The starting design is a 115-residue nanobody (VHH) modeled against diaminopimelate epimerase from Bacillaceae, possibly just one domain of that protein. All structures and binding effects here are computed predictions, and none has been measured.

Target: MPQILFKVQQVNRLENHHIPDTYEATVEVEIINRESGELMKQGTLPVQFNEHGSFPSISHIQQFVSDKKMQTKLLFDIRRYVRKLRPYLQPDEQ

Starting nanobody: EVQLVESGGGLVQTGDSLRLSCAASGSLTNILVMAWFRQAPGKQRELVARVIGDDLIGYADFAKVRFTISRDTAKQTVYLQMSSLRPEDTAVYYCAVVTDDGEYWGQGTQVTVSS

Residues are numbered sequentially along each chain, without an antibody scheme, and belong to the nanobody unless marked as the target's.

The nanobody sits mainly against a helical stretch of the target. V33 (CDR1), F37 (framework), R50 and I52 (CDR2) and V98 (CDR3) gather around target Y88, and R50 also hydrogen bonds to that tyrosine's backbone. L32 lies against target Y81 and K84, and the backbone of D100 hydrogen bonds to the same lysine. L56 contacts target V8 and E93, while D55 and R50 form salt bridges with target K7 and E93, respectively. Each design is built on the current lead, initially this one, and compared with it.

Predicted binding with I52→P worsens sharply. The CDR2 isoleucine rests against target L85 and Y88, whereas the proline design cannot be placed reliably. Proline offers less hydrophobic reach and constrains the backbone, either of which could unsettle this contact.

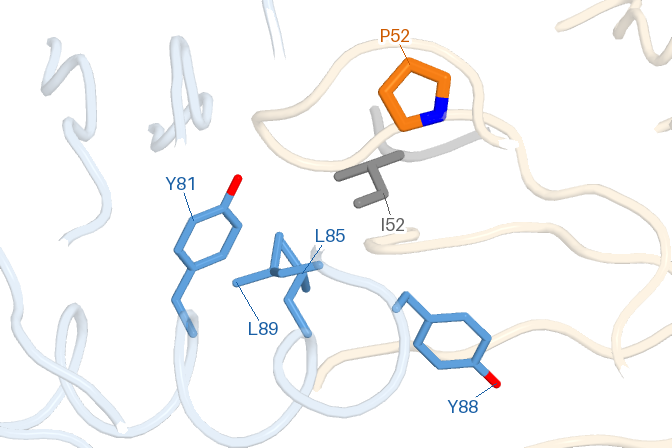
I52→P overlaid on the earlier pose near target Y81, L85, Y88 and L89, with the old side chain gray, the new one orange and target residues blue. These views use one predicted model apiece and draw its polar contacts as dashes; the discussion ignores those that don't recur across predictions.

When V33→I is modeled, the complex is strongly destabilized. Valine contacts target Y88, and with isoleucine no dependable pose emerges. The mutation adds just one methylene, which suggests there is little spare room beside the ring.

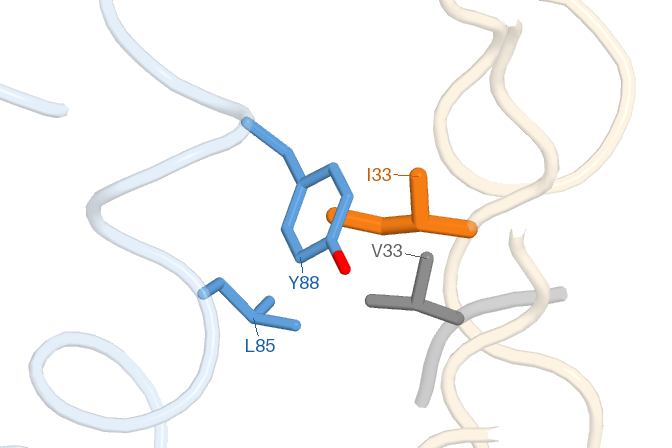
V33→I beside target L85 and Y88.

If I52→T/V98→N is tested, it is expected to come out far behind the current lead. Both original side chains touch target Y88, and the mutant's position is uncertain. Polar groups probably suit this hydrophobic cluster poorly, though the two effects cannot be separated.

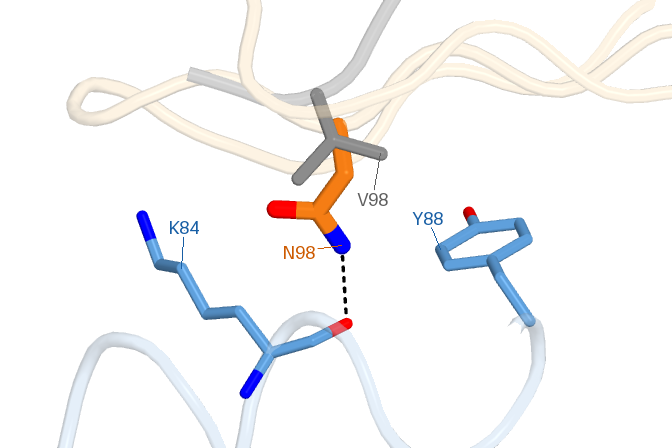
V98→N with target K84 and Y88.

Honestly, the A35→L mutant looks like a big step backward in the prediction. This CDR1 alanine only grazes target Y88, yet leucine leaves the model without a trustworthy pose. The longer side chain may crowd the tyrosine or the nanobody residues around it.

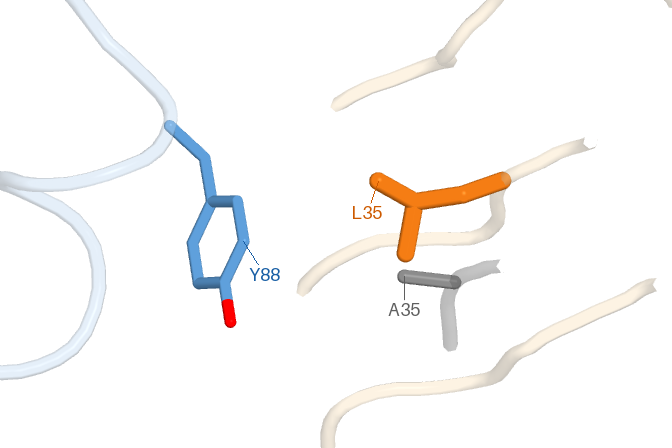
A35→L next to target Y88.

Computed binding with T29→S/D100→W improves. Position 29 in CDR1 makes no lasting target contact as either residue. In CDR3, the aspartate offers only its backbone hydrogen bond to target K84, while tryptophan lies against target F6, R80, Y81 and K84 and bonds through its backbone to target R80. A broad indole suits aromatic neighbors and the aliphatic stems of basic residues, making it the likelier source of the gain, although it is not tested alone. This design becomes the current lead.

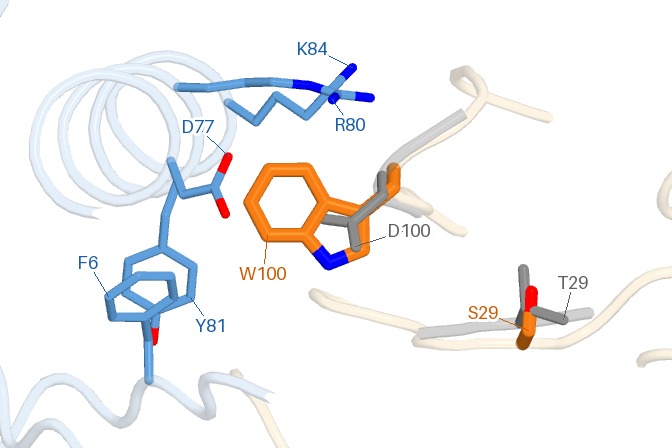
T29→S/D100→W, with target F6, D77, R80, Y81 and K84.

When R50→Y is modeled, the complex loses much of its stability. Arginine both lies along target Y88 and hydrogen bonds to its backbone, and the tyrosine design finds no convincing placement. A rigid ring probably cannot reproduce that pairing of a flexible stem and a donor tip.

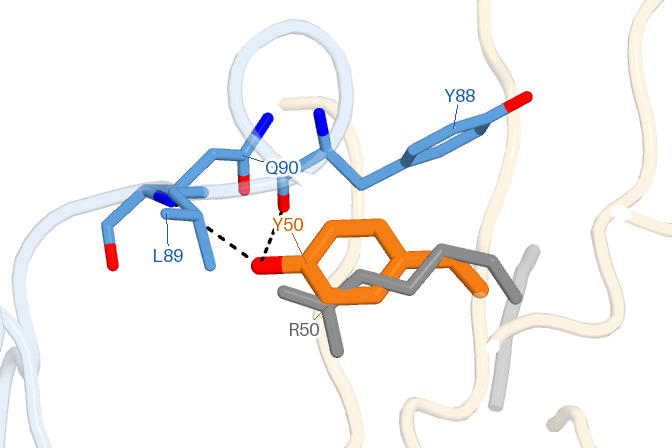
R50→Y near target Y88, L89 and Q90.

If L32→F/V98→I is tested, it should fall well behind the current lead, by prediction. F32 keeps leucine's contacts with target Y81 and K84 and adds target L85, while I98 still touches target Y88. W100 picks up target D77, but framework L47 loses target Y88. The extra bulk may shift the fit around that tyrosine, though the contacts hardly explain so large a drop.

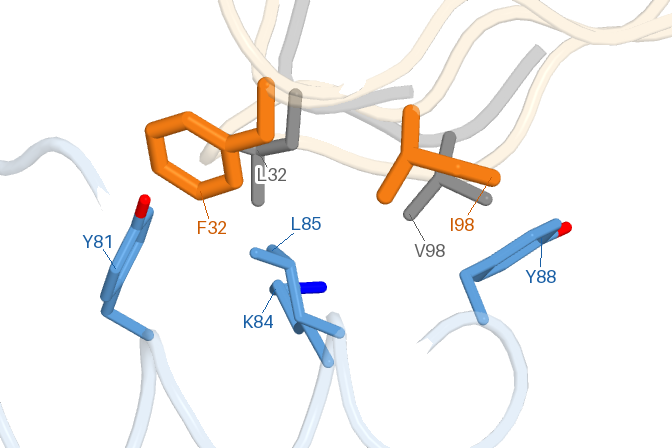
L32→F/V98→I against target Y81, K84, L85 and Y88.

The V33→M/R50→Y mutant looks like a major setback in the model. Two neighbors of target Y88 change at once, and no reliable pose remains. R50→Y is very unfavorable by itself, so this says little about methionine.

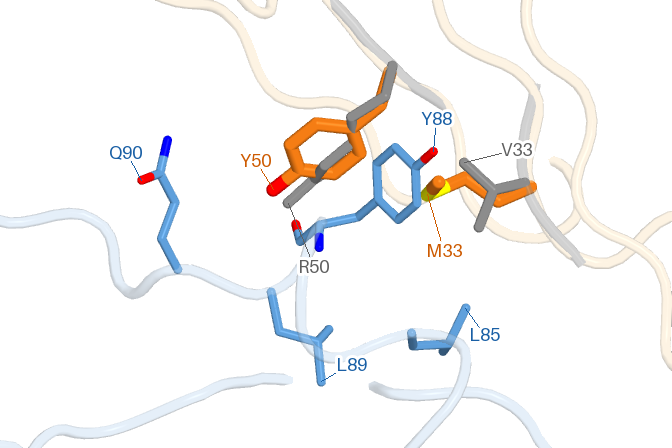
V33→M/R50→Y overlaid on the earlier pose, with target L85, Y88, L89 and Q90.

Predicted binding with R50→I deteriorates badly, and the nanobody's placement is again uncertain. Isoleucine is hydrophobic, like arginine's stem, but its side chain cannot hydrogen bond to the backbone of target Y88. Together with the tyrosine result, this suggests that nonpolar contact is not enough here.

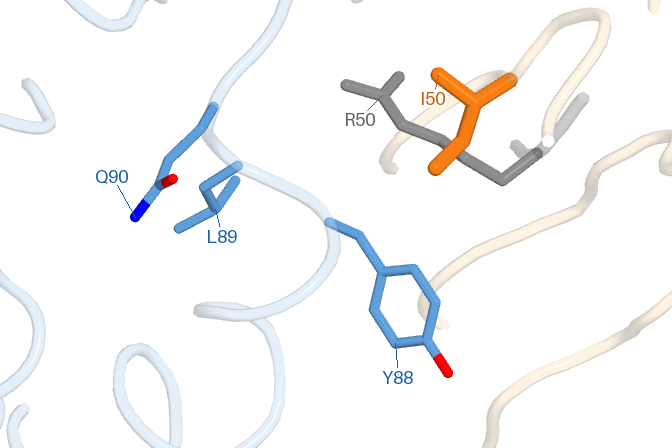
R50→I near target Y88, L89 and Q90.

When T99→G is modeled, the complex is stabilized. Threonine and glycine both merely brush target K84, but neighboring W100 now reaches target D77. Removing the branched side chain may let CDR3 bend so that the indole settles better. The glycine is carried into the current lead.

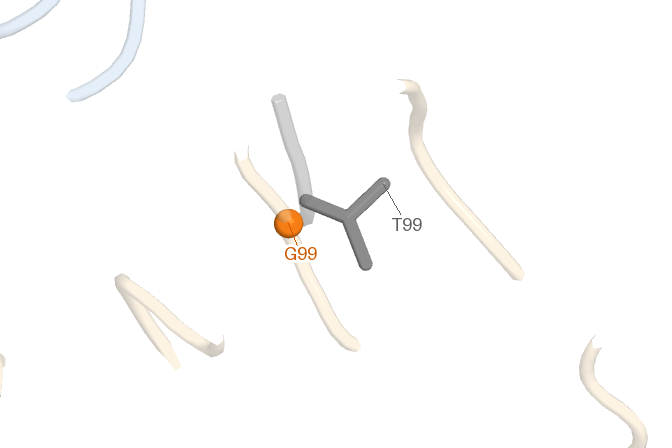
T99→G, with no target residue close enough to be drawn.

If G102→E is tested, the model expects it to trail the current lead. This CDR3 glycine lightly touches target K84, whereas glutamate holds no lasting contact, despite its complementary charge. The loop may lose useful flexibility and gain no salt bridge in return.

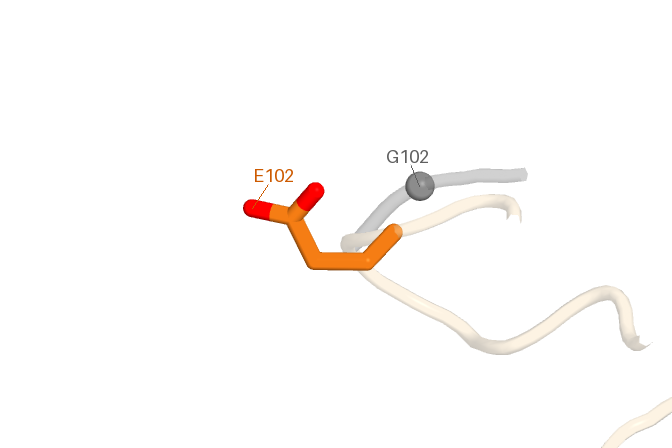
G102→E, with no target residue near enough to appear.

The L32→I/W100→F mutant looks like a step backward in the prediction. I32 keeps the lead's contacts with target Y81, K84 and L85. F100 retains target D77, R80 and Y81 and adds target F6, but lacks the backbone hydrogen bond to target R80. Elsewhere, I52 and L56 gain target V8, and D54 forms a salt bridge with target K7. The lost bond or smaller ring may outweigh these additions, but the branched isoleucine could also contribute.

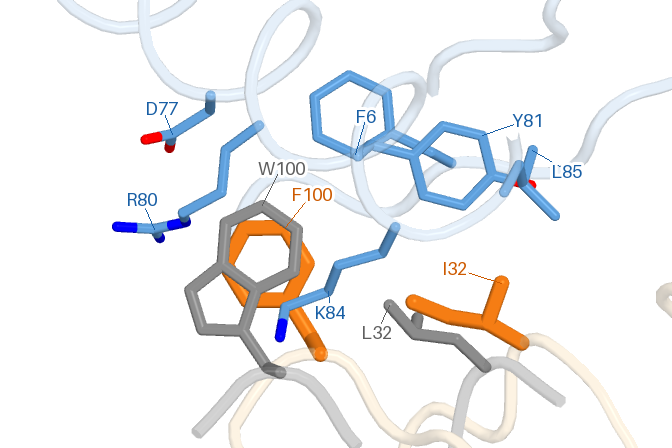
L32→I/W100→F among target F6, D77, R80, Y81, K84 and L85.

Computed binding with V33→I/W100→F worsens greatly. In the lead, V33 touches target L85 and Y88 and W100 covers target D77, R80 and Y81, but the mutant cannot be positioned with confidence. V33→I alone has the same effect on the starting design, so crowding there may be sufficient.

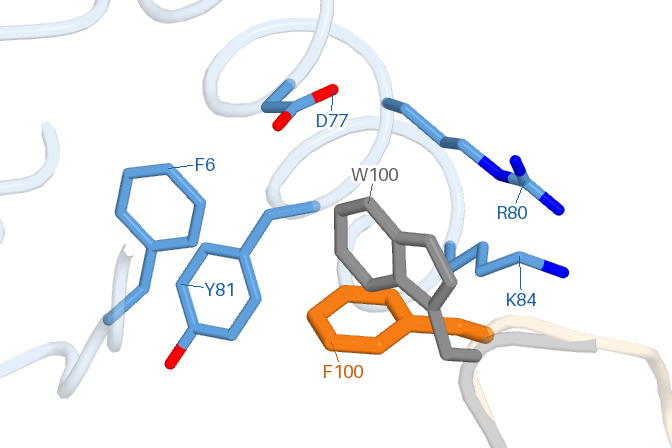
W100→F overlaid on the earlier pose, with target F6, D77, R80, Y81 and K84.

When L32→Y/W100→D is modeled, the complex is heavily destabilized. Y32 touches target Y81 and L85 but loses target K84. Aspartate gives up all of tryptophan's packing, and its backbone bond returns from target R80 to K84, which the G99 backbone also engages. Those bonds apparently do not compensate for the lost packing, though the larger residue at 32 may share the blame.

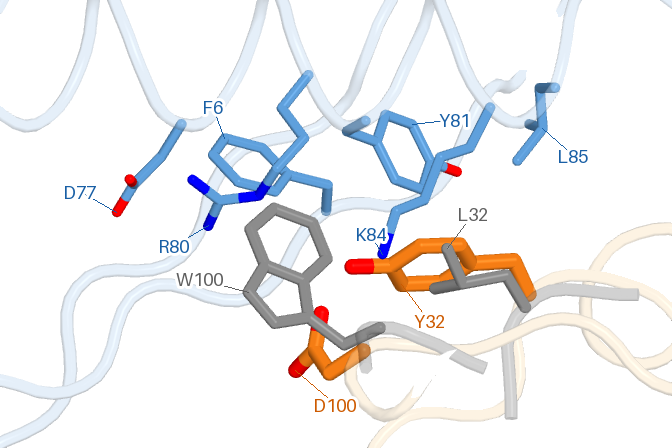
L32→Y/W100→D, with target F6, D77, R80, Y81, K84 and L85.

If G53→E/W100→F is tested, it is predicted to finish far behind the current lead. G53 in CDR2 has no stable contact, while glutamate lies against target Y81 and hydrogen bonds to it. F100 keeps the backbone bond to target R80, but its packing shrinks to target Y81. Reduced coverage, or strain from replacing a loop glycine, could outweigh the new bond.

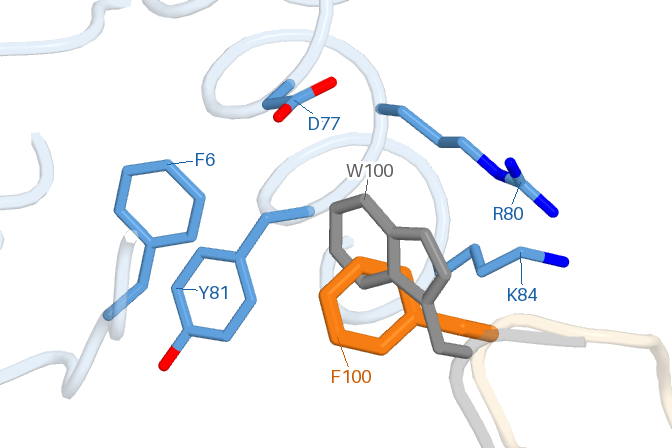
W100→F beside target F6, D77, R80, Y81 and K84.

Honestly, the A35→Y/W100→Y mutant looks like a severe loss in the model. The lead's A35 sits against target Y88 and its W100 against target D77, R80 and Y81, while the mutant has no credible pose. Given the leucine result, bulk at 35 is a plausible cause, leaving tyrosine at 100 unresolved.

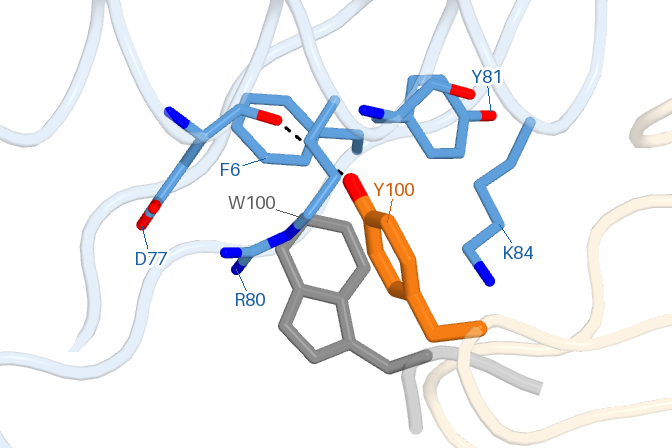
W100→Y near target F6, D77, R80, Y81 and K84.

Predicted binding with R50→A/G102→A falls steeply. A50 still touches target Y88 but loses the hydrogen bond to its backbone, and A102 loses glycine's slight contact with target K84. Both losses agree with the single mutants at these positions, so either may contribute.

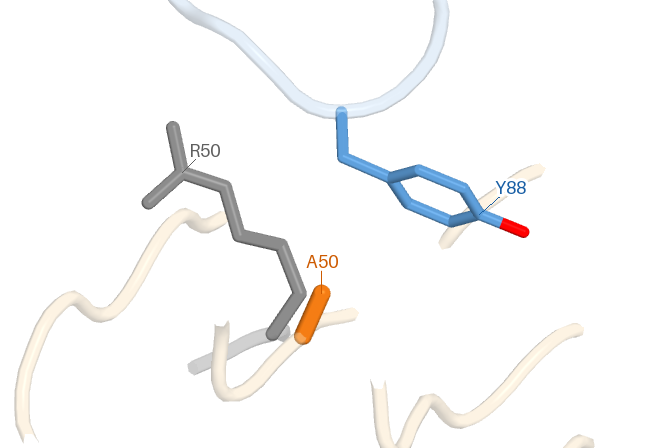
R50→A next to target Y88.

When V33→G is modeled, the complex is greatly weakened. Glycine removes the side chain that meets target L85 and Y88, and no reliable pose survives. Since isoleucine also fares badly, the site seems to need filling to about valine's size.

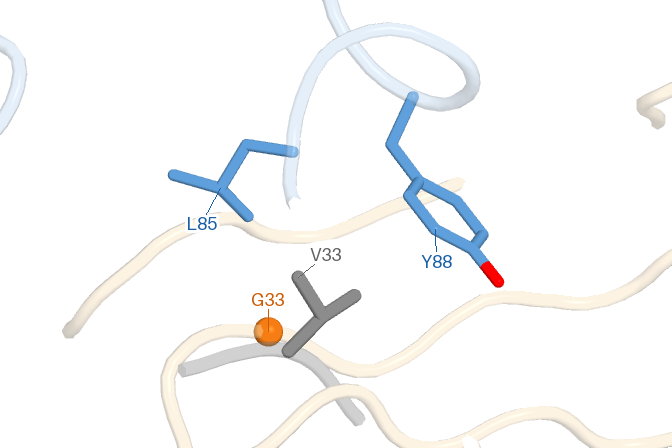
V33→G beside target L85 and Y88.

If A96→R/E103→D is tested, it is expected to come out ahead of the current lead. Neither original CDR3 residue has a persistent target contact. R96 just reaches target Y88, D103 forms a salt bridge with target K84, and the G99 backbone hydrogen bonds to that lysine too. The shorter acid may position its charge better, or arginine may help arrange the loop, and neither is tested alone. Both mutations are kept.

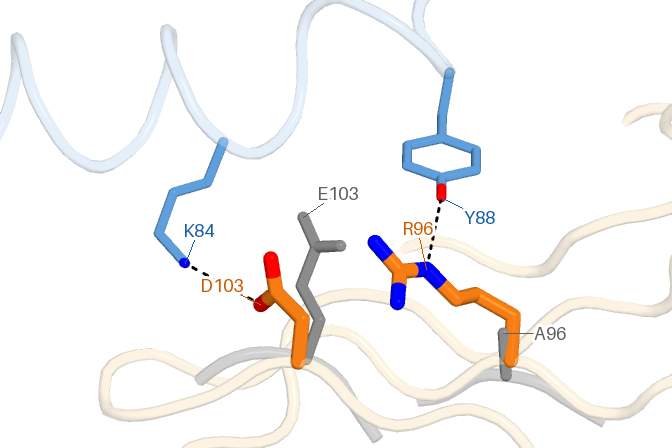
A96→R/E103→D with target K84 and Y88.

That design is the best overall. It carries T29→S/A96→R/T99→G/D100→W/E103→D, has a confidently modeled interface, and is predicted to bind far better than the start.

Final nanobody: EVQLVESGGGLVQTGDSLRLSCAASGSLSNILVMAWFRQAPGKQRELVARVIGDDLIGYADFAKVRFTISRDTAKQTVYLQMSSLRPEDTAVYYCRVVGWDGDYWGQGTQVTVSS

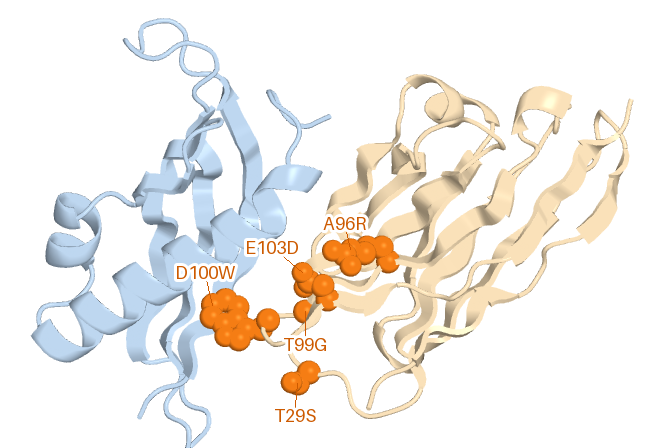
The whole final complex, with the target pale blue, the nanobody pale orange and side chains that differ from the start as orange spheres.

The predictions favor a close-fitting cluster around target Y88 and L85: valine at 33, alanine at 35, isoleucine at 52, and arginine at 50 to reach the tyrosine's backbone. F37 and V98 complete the cluster, and L32 covers target Y81 and K84, though none of these three is varied alone. The starting salt bridges to target K7 and E93 are absent from the final design and appear less important.

The gains come with changes in CDR3. The favored designs spread tryptophan at 100 over target F6, D77, R80 and Y81 and keep glycines at 99 and 102, and the best adds aspartate at 103, alongside R96, to pair with target K84. The predictions argue against enlarging 33 or 35, emptying 33, replacing R50, or putting proline at 52. Less certainly, they disfavor polar residues at 52 and 98, aromatics at 32 and smaller side chains at 100. Extra contacts alone are a poor guide, since several designs gain them and are still predicted to bind worse.